# Minibinder interface with UPF0303 protein PBPRB1633

The target is UPF0303 protein PBPRB1633 from Pseudomonadota.

Target sequence: MIIDLATLLEQEQELQFTDFDYESAWELGSLLRHNATKRNASVAIDITLNGHCLFSSAMPDTSIDNIEWIKRKKNVVHRYQHSSWYMGQYYKTKGKNITEASLVDATQFAPYGGSFPLTIKGVDVVGSITVSGLPQYEDHLMVVETLSEFIQRYQK

Starting binder: DEDDVEAATVKVRIKGKEYRLWVVLVPEPEPTIYVVGPKIDDDVTVEEIKEAIKEYAKENGLEDYEVIPFNQ

Predicted complex (target, then binder):
């Protein structure tokens, strides 16, 4: 079975916010870091709204390399308005890389799991939530599981 | 390897109600099914989700997969 692109798109449609402000970024980023700590995972975290980083955290054993991966992953979300894992799988099914398909500088885009669109219902994708430090599917999992928890608890 | 990782939506029935759950299937090094969301009714326990996914796994030839539900 190939990665189900429909499932990845369903996550993007279901995991949207009713509102999102500076306090939300602190709360979500803190929950991400808490969940990473519970799993003994070392990750770097970025929450960006309208190009403005509202939350950034680097756990022990991460490095500048993780920050550079975050930049490249979130560039995919900002450019294509889909999760970085979805875009990576999308191009895989096309048998193309991002340069061939979109005329972008491939060194600035990492179509690998770990960055997810920050979407406001009824508005659009307005930012990104990004994790780096684990294998790409685990980075993606961390974000999706935390978003599901955050939205259920704090966004009715 | 990550090339063999799959993401899917699975329908399960728990206490007479149907739920759609997102899973990630990792075949190596240890076959694992991660349940990654969405969060569902508060009266459905993590263990009930795990058992429902194990039944799905049996029906689909994935019996050797360990099931890890939310927030392991």
């Amino acid at each position: 079975m190939i990665i189900d692109l429909a499932t990845l798109l369903e996550q993007e449609q279901e995991l949207q916010f009713t509102d999102f402000d500076y306090e939300s970024a602190w709360e979500l980023g803190s929950l991400l870091r808490h969940n990473a700590t519970k799993r003994n995972a070392s990750v770097a975290i970025d929450i960006t709204l309208n190009g403005h980083c509202l939350f950034s955290s680097a756990m022990p054993d991460t490095s500048i390399d993780n920050i550079e991966w975050i930049k490249r992953k979130k560039n995919v979300v900002h450019r294509y308005q889909h999760s970085s894992w979805y875009m990576g799988q999308y191009y895989k099914t096309k048998g193309k890389n991002i340069t061939e398909a979109s005329l972008v500088d491939a060194t600035q885009f990492a179509p690998y799991g770990g960055s997810f669109p920050l979407t406001i219902k009824g508005v659009d994708v307005v930012g990104s939530i990004t994790v780096s430090g684990l294998p790409q599917y685990e980075d993606h999992l961390m974000v999706v599981e935390t978003l599901s928890e955050f939205i259920q608890r704090y966004q009715k | 390897d990550e090339d063999d990782v799959e993401a899917a939506t699975v329908k399960v029935r728990i206490k007479g109600k149907e739920y759609r759950l997102w899973v990630v299937l990792v075949p190596e090094p240890e076959p694992t099914i991660y349940v990654v969301g969405p969060k569902i009714d508060d009266d459905v326990t993590v263990e009930e989700i795990k058992e429902a996914i194990k039944e799905y796994a049996k029906e689909n030839g994935l019996e050797d997969y360990e099931v890890i539900p939310f927030n392991q």

All structures and outcomes described here are computed predictions, not measurements.

## The loops around the binder's strands

The first design, binder swap K39R, is predicted to be better than the starting binder. In this loop position, lysine makes a backbone hydrogen bond to target S148 and rests against Q152. Arginine keeps both contacts, lies along target S148 and E149, and forms a salt bridge with E149. Elsewhere, binder V36 meets target V144 and binder D41 hydrogen-bonds to target Q152. Arginine's longer reach and broad charged tip may suit this polar stretch of helix. K39R is carried forward.

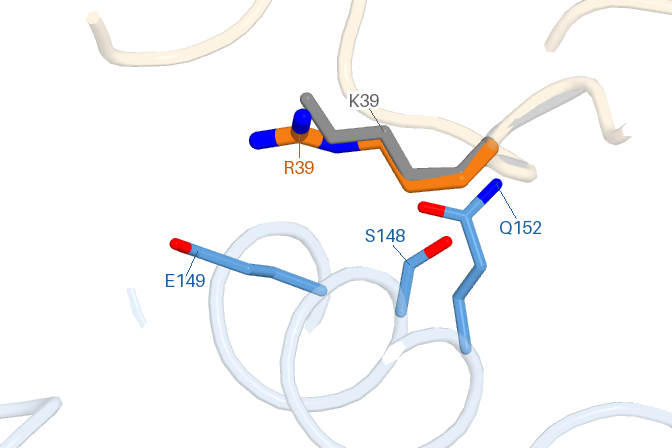
Binder K39R beside target S148, E149 and Q152, with the old side chain in gray, the new one in orange and target residues in blue. In every panel, a dashed line is a polar contact in that particular model; the text goes by what most predictions agree on, which may be fewer bonds.

Relative to the running best, E2D/N71G seems to favor complex formation in the model. Both binder loop residues give up a hydrogen bond: E2 to target Q136, and the N71 backbone to target E145. Their smaller replacements only graze the target. Binder V36 gains contact with target E145 and a backbone hydrogen bond to S148, while binder R39 loses its own bond to S148 and its salt bridge. This mixed exchange does not clearly explain the gain, and neither swap can be credited alone. Both are kept.

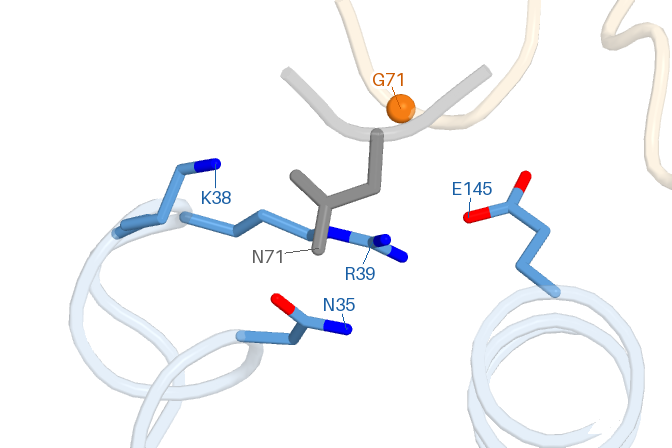
Binder N71G near target N35, K38, R39 and E145.

## The strand edge and the hydrophobic face

Predicted binding affinity following A7V turns out lower. Binder A7, in the first strand, pairs backbone to backbone with target D4 and sits against I3 and W85. Valine preserves all of this and adds target T7, so no lost contact accounts for the drop. A branched side chain may fit less comfortably where the two backbones run so close together. Alanine stays.

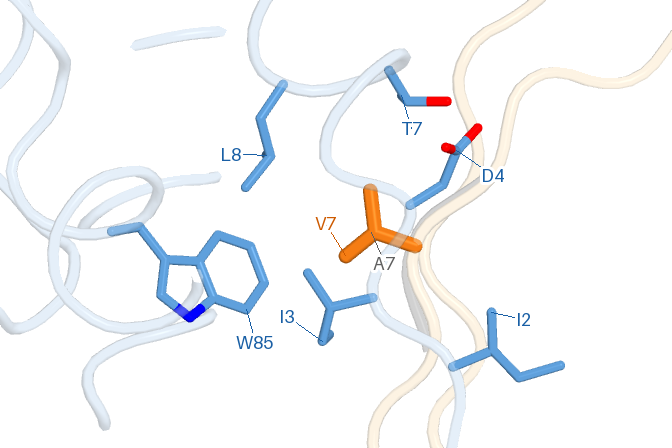
Binder A7V among target I2, I3, D4, T7, L8 and W85.

With A7M/W22K, the binder's modelled hold on the target loosens sharply, and no reliable bound arrangement emerges. In the running best, W22 on the second strand spreads across target T7, E10, Q11, E14, L15 and V144. Lysine could in principle pair with the glutamates, but it lacks the broad ring that covers this patch. Methionine also adds bulk beside the backbone pairing at binder position 7. Either swap could contribute, and both are dropped.

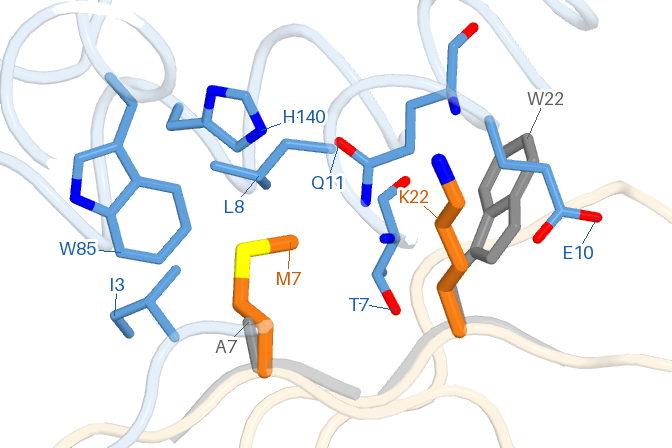
Binder A7M/W22K laid onto the earlier design's pose, with target I3, T7, L8, E10, Q11, W85 and H140.

A8I/V36P is computed to be about equivalent to the running best. Binder position 8 stays peripheral as either alanine or isoleucine. On the third strand, V36 contacts target L141, V144 and E145 and bonds through its backbone to S148, whereas proline only brushes E145. Binder A7 also trades target I3 and the D4 pairing for T7 and L8, and binder D2 reaches target Y137. The new contacts may offset the losses, though that is uncertain. The pair is not adopted.

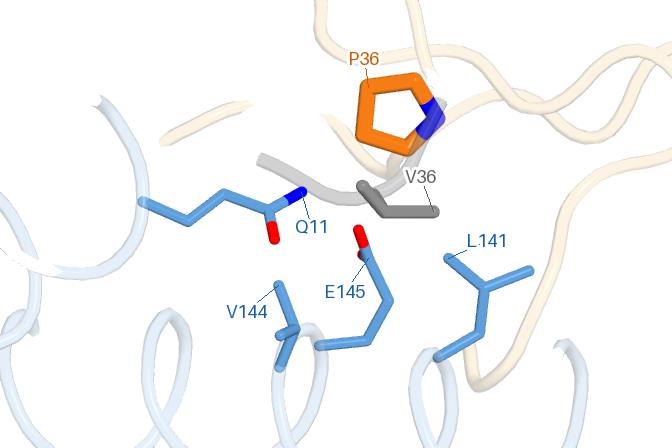
Binder V36P facing target Q11, L141, V144 and E145.

Relative to the running best, D3E/V36A is predicted to disfavor complex formation. Binder loop residue 3 hardly reaches target M1 in either form. Alanine at 36 retains only faint contact with target L141 and E145, and binder W22 loses target E10, although binder V24 gains target W85 and Y137. Reduced packing at 36 might contribute, but the proline design shed similar contacts without a net penalty, so that cannot be the whole explanation. Neither swap is kept.

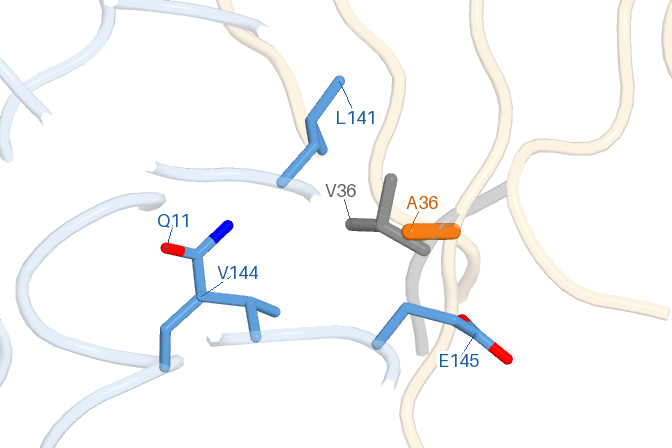
Binder V36A facing target Q11, L141, V144 and E145.

Expected affinity following V24Q/D41N turns out far lower, and the binder can no longer be placed with confidence. Beforehand, V24 on the second strand lightly touches target Y137 and L141, and loop residue D41 skirts target Q152 and K156. Such slight contacts do not explain so large a fall. One possibility is that a longer, polar glutamine fits poorly against a hydrophobic surface, but its effect is not separated from that of D41N. The running best stands.

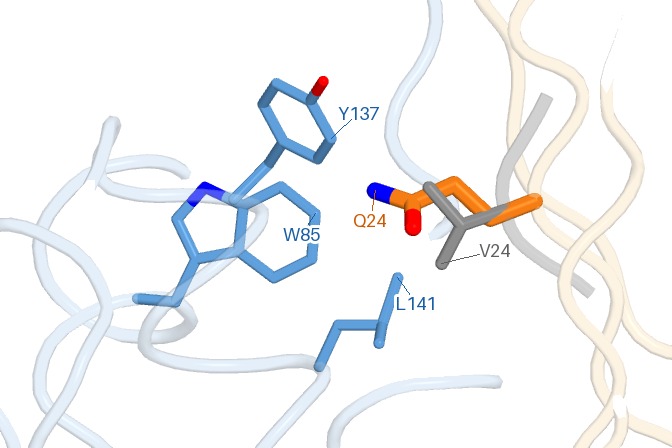
Binder V24Q laid onto the earlier design's pose, with target W85, Y137 and L141.

## The target's first helix and the flanking loops

With D3W/W22N, the predicted hold on the target loosens greatly, leaving no dependable model of the complex. Asparagine is small and polar, and probably cannot cover the surface that binder W22 spans between the target's first helix and V144. The new tryptophan at binder position 3, where aspartate only grazes target M1, does not rescue the design. Both swaps are discarded.

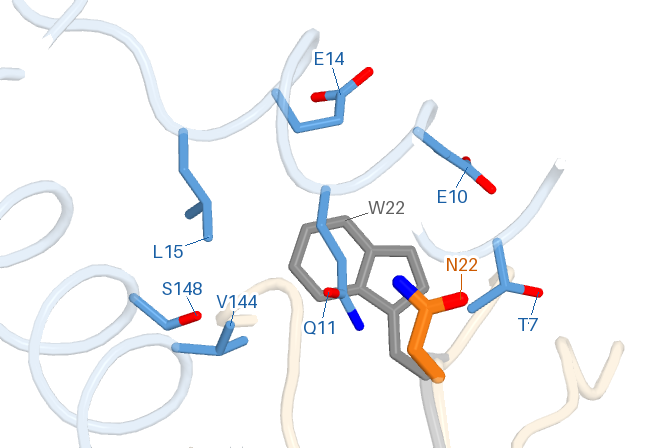
Binder W22N laid onto the earlier design's pose, with target T7, E10, Q11, E14, L15, V144 and S148.

R20I comes out worse than the running best in the prediction. Binder R20, on the second strand, forms a salt bridge with target E10, which the shorter, uncharged isoleucine scarcely reaches. Binder A7 also loses target I3, while binder D2 gains a hydrogen bond to target Q136. The likely cost is the missing charge pair, since a hydrocarbon side chain offers little to a carboxylate. R20 is retained.

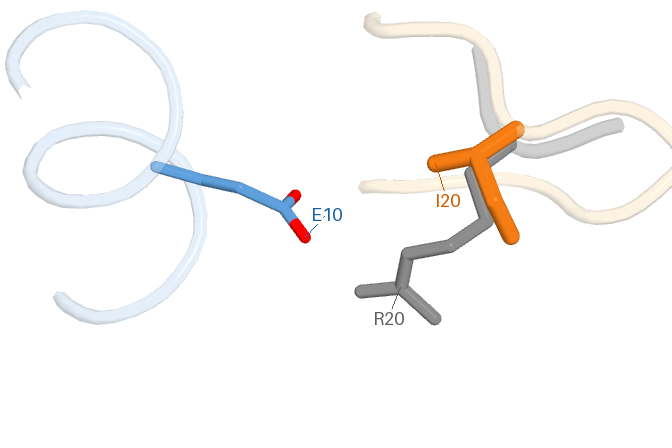
Binder R20I beside target E10.

Relative to the running best, the reversion R39K seems to disfavor the modelled complex. Lysine lies against target S148, E149 and Q152 just as arginine does, and binder D2 gains target Y137, so the contacts leave the decline unexplained. The result does agree with the first design, and shows that arginine is preferred here even without its salt bridge to E149. Arginine stays.

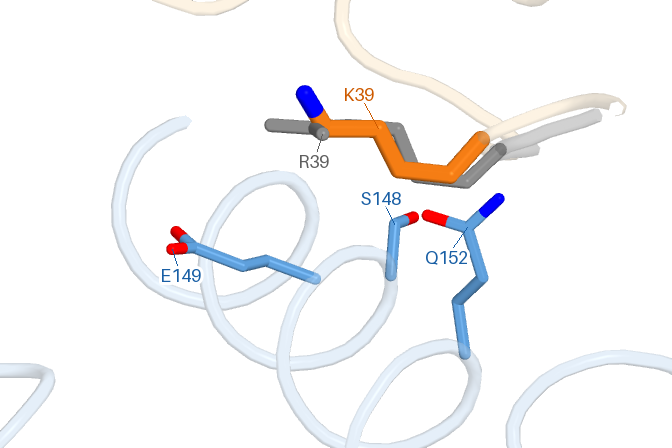
Binder R39K beside target S148, E149 and Q152.

Computed affinity following W22R turns out much lower, with no trustworthy placement of the binder. This swap isolates position 22, which earlier changed only alongside other residues. Although target E10 and E14 are acidic, a positive charge does not substitute for tryptophan. Together with the lysine and asparagine designs, this suggests that the site needs a large, flat ring against target L15, V144 and the carbon portions of the polar side chains nearby. W22 remains.

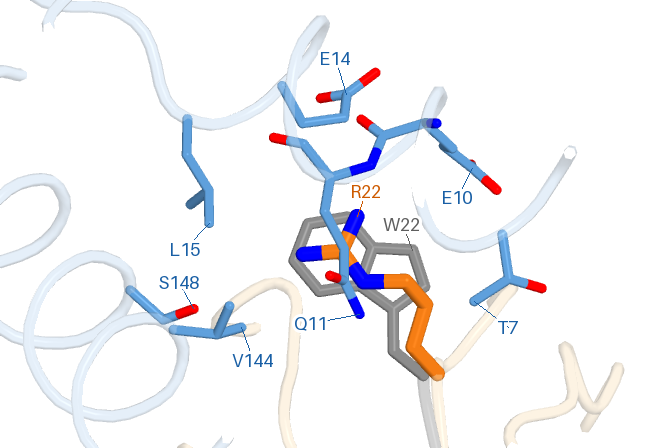
Binder W22R laid onto the earlier design's pose, with target T7, E10, Q11, E14, L15, V144 and S148.

With D3V/T9N, the binder's hold is predicted to loosen greatly. On the first strand, T9 hydrogen-bonds to target T7 and E10 and makes a further backbone bond to T7. Asparagine keeps all but the side-chain bond to T7. Valine at binder position 3 finds no lasting contact, and binder A7 loses target I3. These changes look small for the size of the drop. Threonine's greater preference for strands may matter, as may the lost loop charge, but the design cannot separate them. Neither swap goes forward.

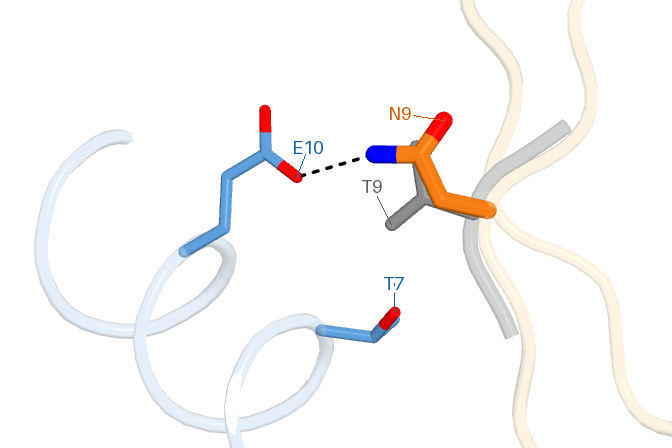
Binder T9N beside target T7 and E10.

## The target's N-terminus and C-terminal helix

D2E/D41A is predicted to be worse than the running best. Glutamate at binder position 2 restores hydrogen bonding to target Q136, reaching both its side chain and its backbone. Alanine at 41 still skims target Q152 but no longer K156, and binder V36 loses its backbone bond to target S148. Added hydrogen bonds at a loop therefore do not guarantee a better design, though the cost cannot be assigned to either swap. Both are set aside.

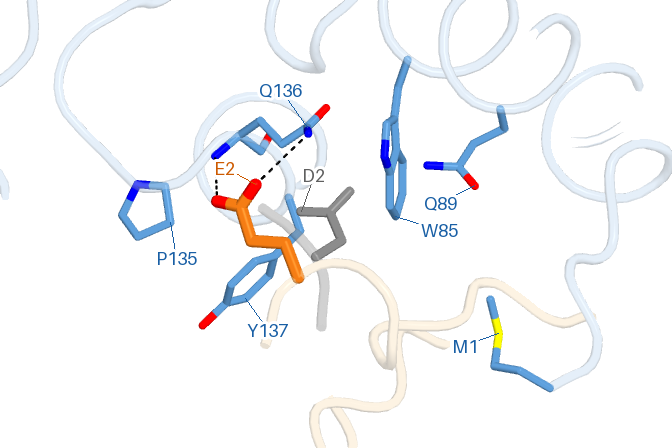
Binder D2E among target M1, W85, Q89, P135, Q136 and Y137.

Relative to the running best, A7L/R20K appears to disfavor complex formation in the model. Leucine keeps the contacts of binder A7, adds target T7 and L8, and extends the backbone pairing to I2. Lysine preserves the salt bridge with target E10. On the third strand, however, binder Y34 loses target L141, and binder V36 loses target V144 and S148. Extra bulk at position 7 may shift the sheet, which would fit the valine and methionine results, but R20K could share the blame. The running best is unchanged.

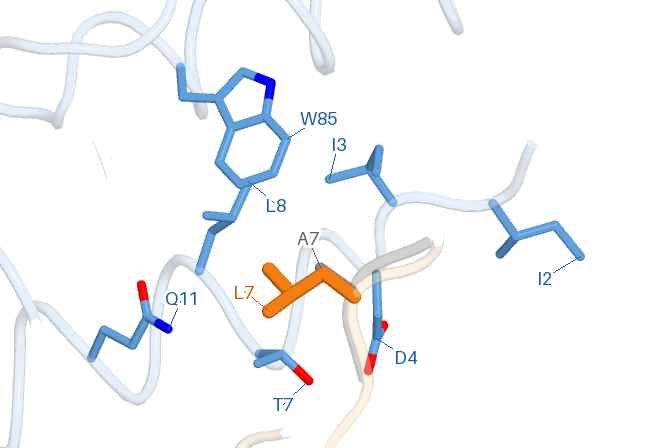
Binder A7L among target I2, I3, D4, T7, L8, Q11 and W85.

Modelled affinity following D1P/R39G turns out lower. Binder residue 1 has no stable target contact before or after. Glycine removes the side chain that lay along target S148, E149 and Q152, leaving only a light touch on Q152. Binder E6, Y34 and F70 gain contacts, while A7 loses target I3 and V36 its bond to target S148. Removing arginine is a plausible cause, since R39K alone also sets the design back. Neither swap is kept.

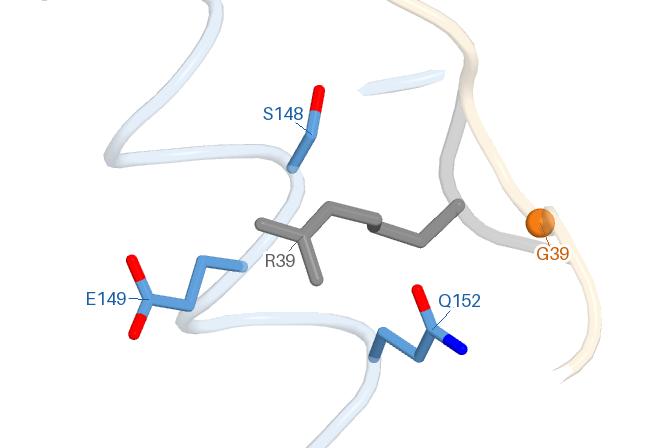
Binder R39G beside target S148, E149 and Q152.

With V36I/G37A, the predicted hold of the binder on the target tightens. Isoleucine stays against target V144 and E145 but gives up valine's contact with L141 and backbone bond to S148. Alanine, in the adjoining loop, lightly meets target S148 and Q152. Binder D2, E6 and Y34 gain target Q136, I2 and Y137 respectively, while binder R39 leaves target S148, E149 and Q152. A larger hydrophobic side chain and a less flexible loop may seat the binder differently, though neither swap is tested alone. Both are carried forward.

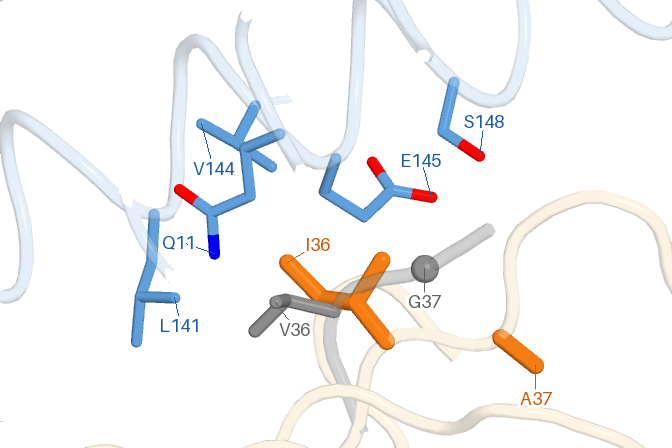
Binder V36I/G37A with target Q11, L141, V144, E145 and S148.

## The whole interface

The best design overall is E2D/V36I/G37A/K39R/N71G. It is predicted to be far better than the starting binder, and its interface is modelled with confidence.

Final binder: DDDDVEAATVKVRIKGKEYRLWVVLVPEPEPTIYVIAPRIDDDVTVEEIKEAIKEYAKENGLEDYEVIPFGQ

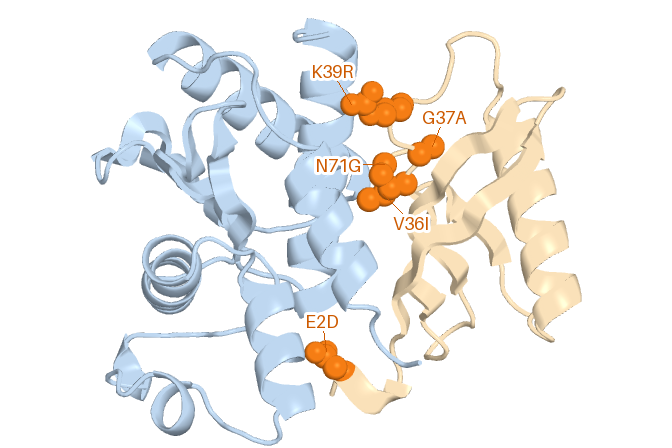
The final complex, with the target in pale blue, the binder in pale orange and side chains that differ from the start as orange spheres.

The predictions favor a binder that lays its strands across the target's first and C-terminal helices. The clearest preference is tryptophan at binder position 22, covering target E10, Q11, E14, L15 and V144. Beside it, a positive residue at 20 pairs with target E10, threonine at 9 hydrogen-bonds to target T7 and E10, and a small alanine at 7 pairs its backbone with target I2 and D4. Hydrophobic binder residues V5, V24, V26, Y34, I36 and F70 cover the surface formed by target W85, Y137, L141, M142, V144 and E145.

At the rim, the predictions favor arginine over lysine at binder position 39, which in the final model forms a salt bridge with target E14. Binder D2 hydrogen-bonds to target W85 and Q136, and binder D3 pairs with target K92. E2D/N71G and V36I/G37A are supported only as pairs.

Single swaps argue against replacing binder W22 with arginine, R20 with a hydrophobic residue or A7 with valine. Paired swaps suggest, less firmly, avoiding still larger residues at 7, asparagine at 9, a polar residue at 24 and alanine at 36.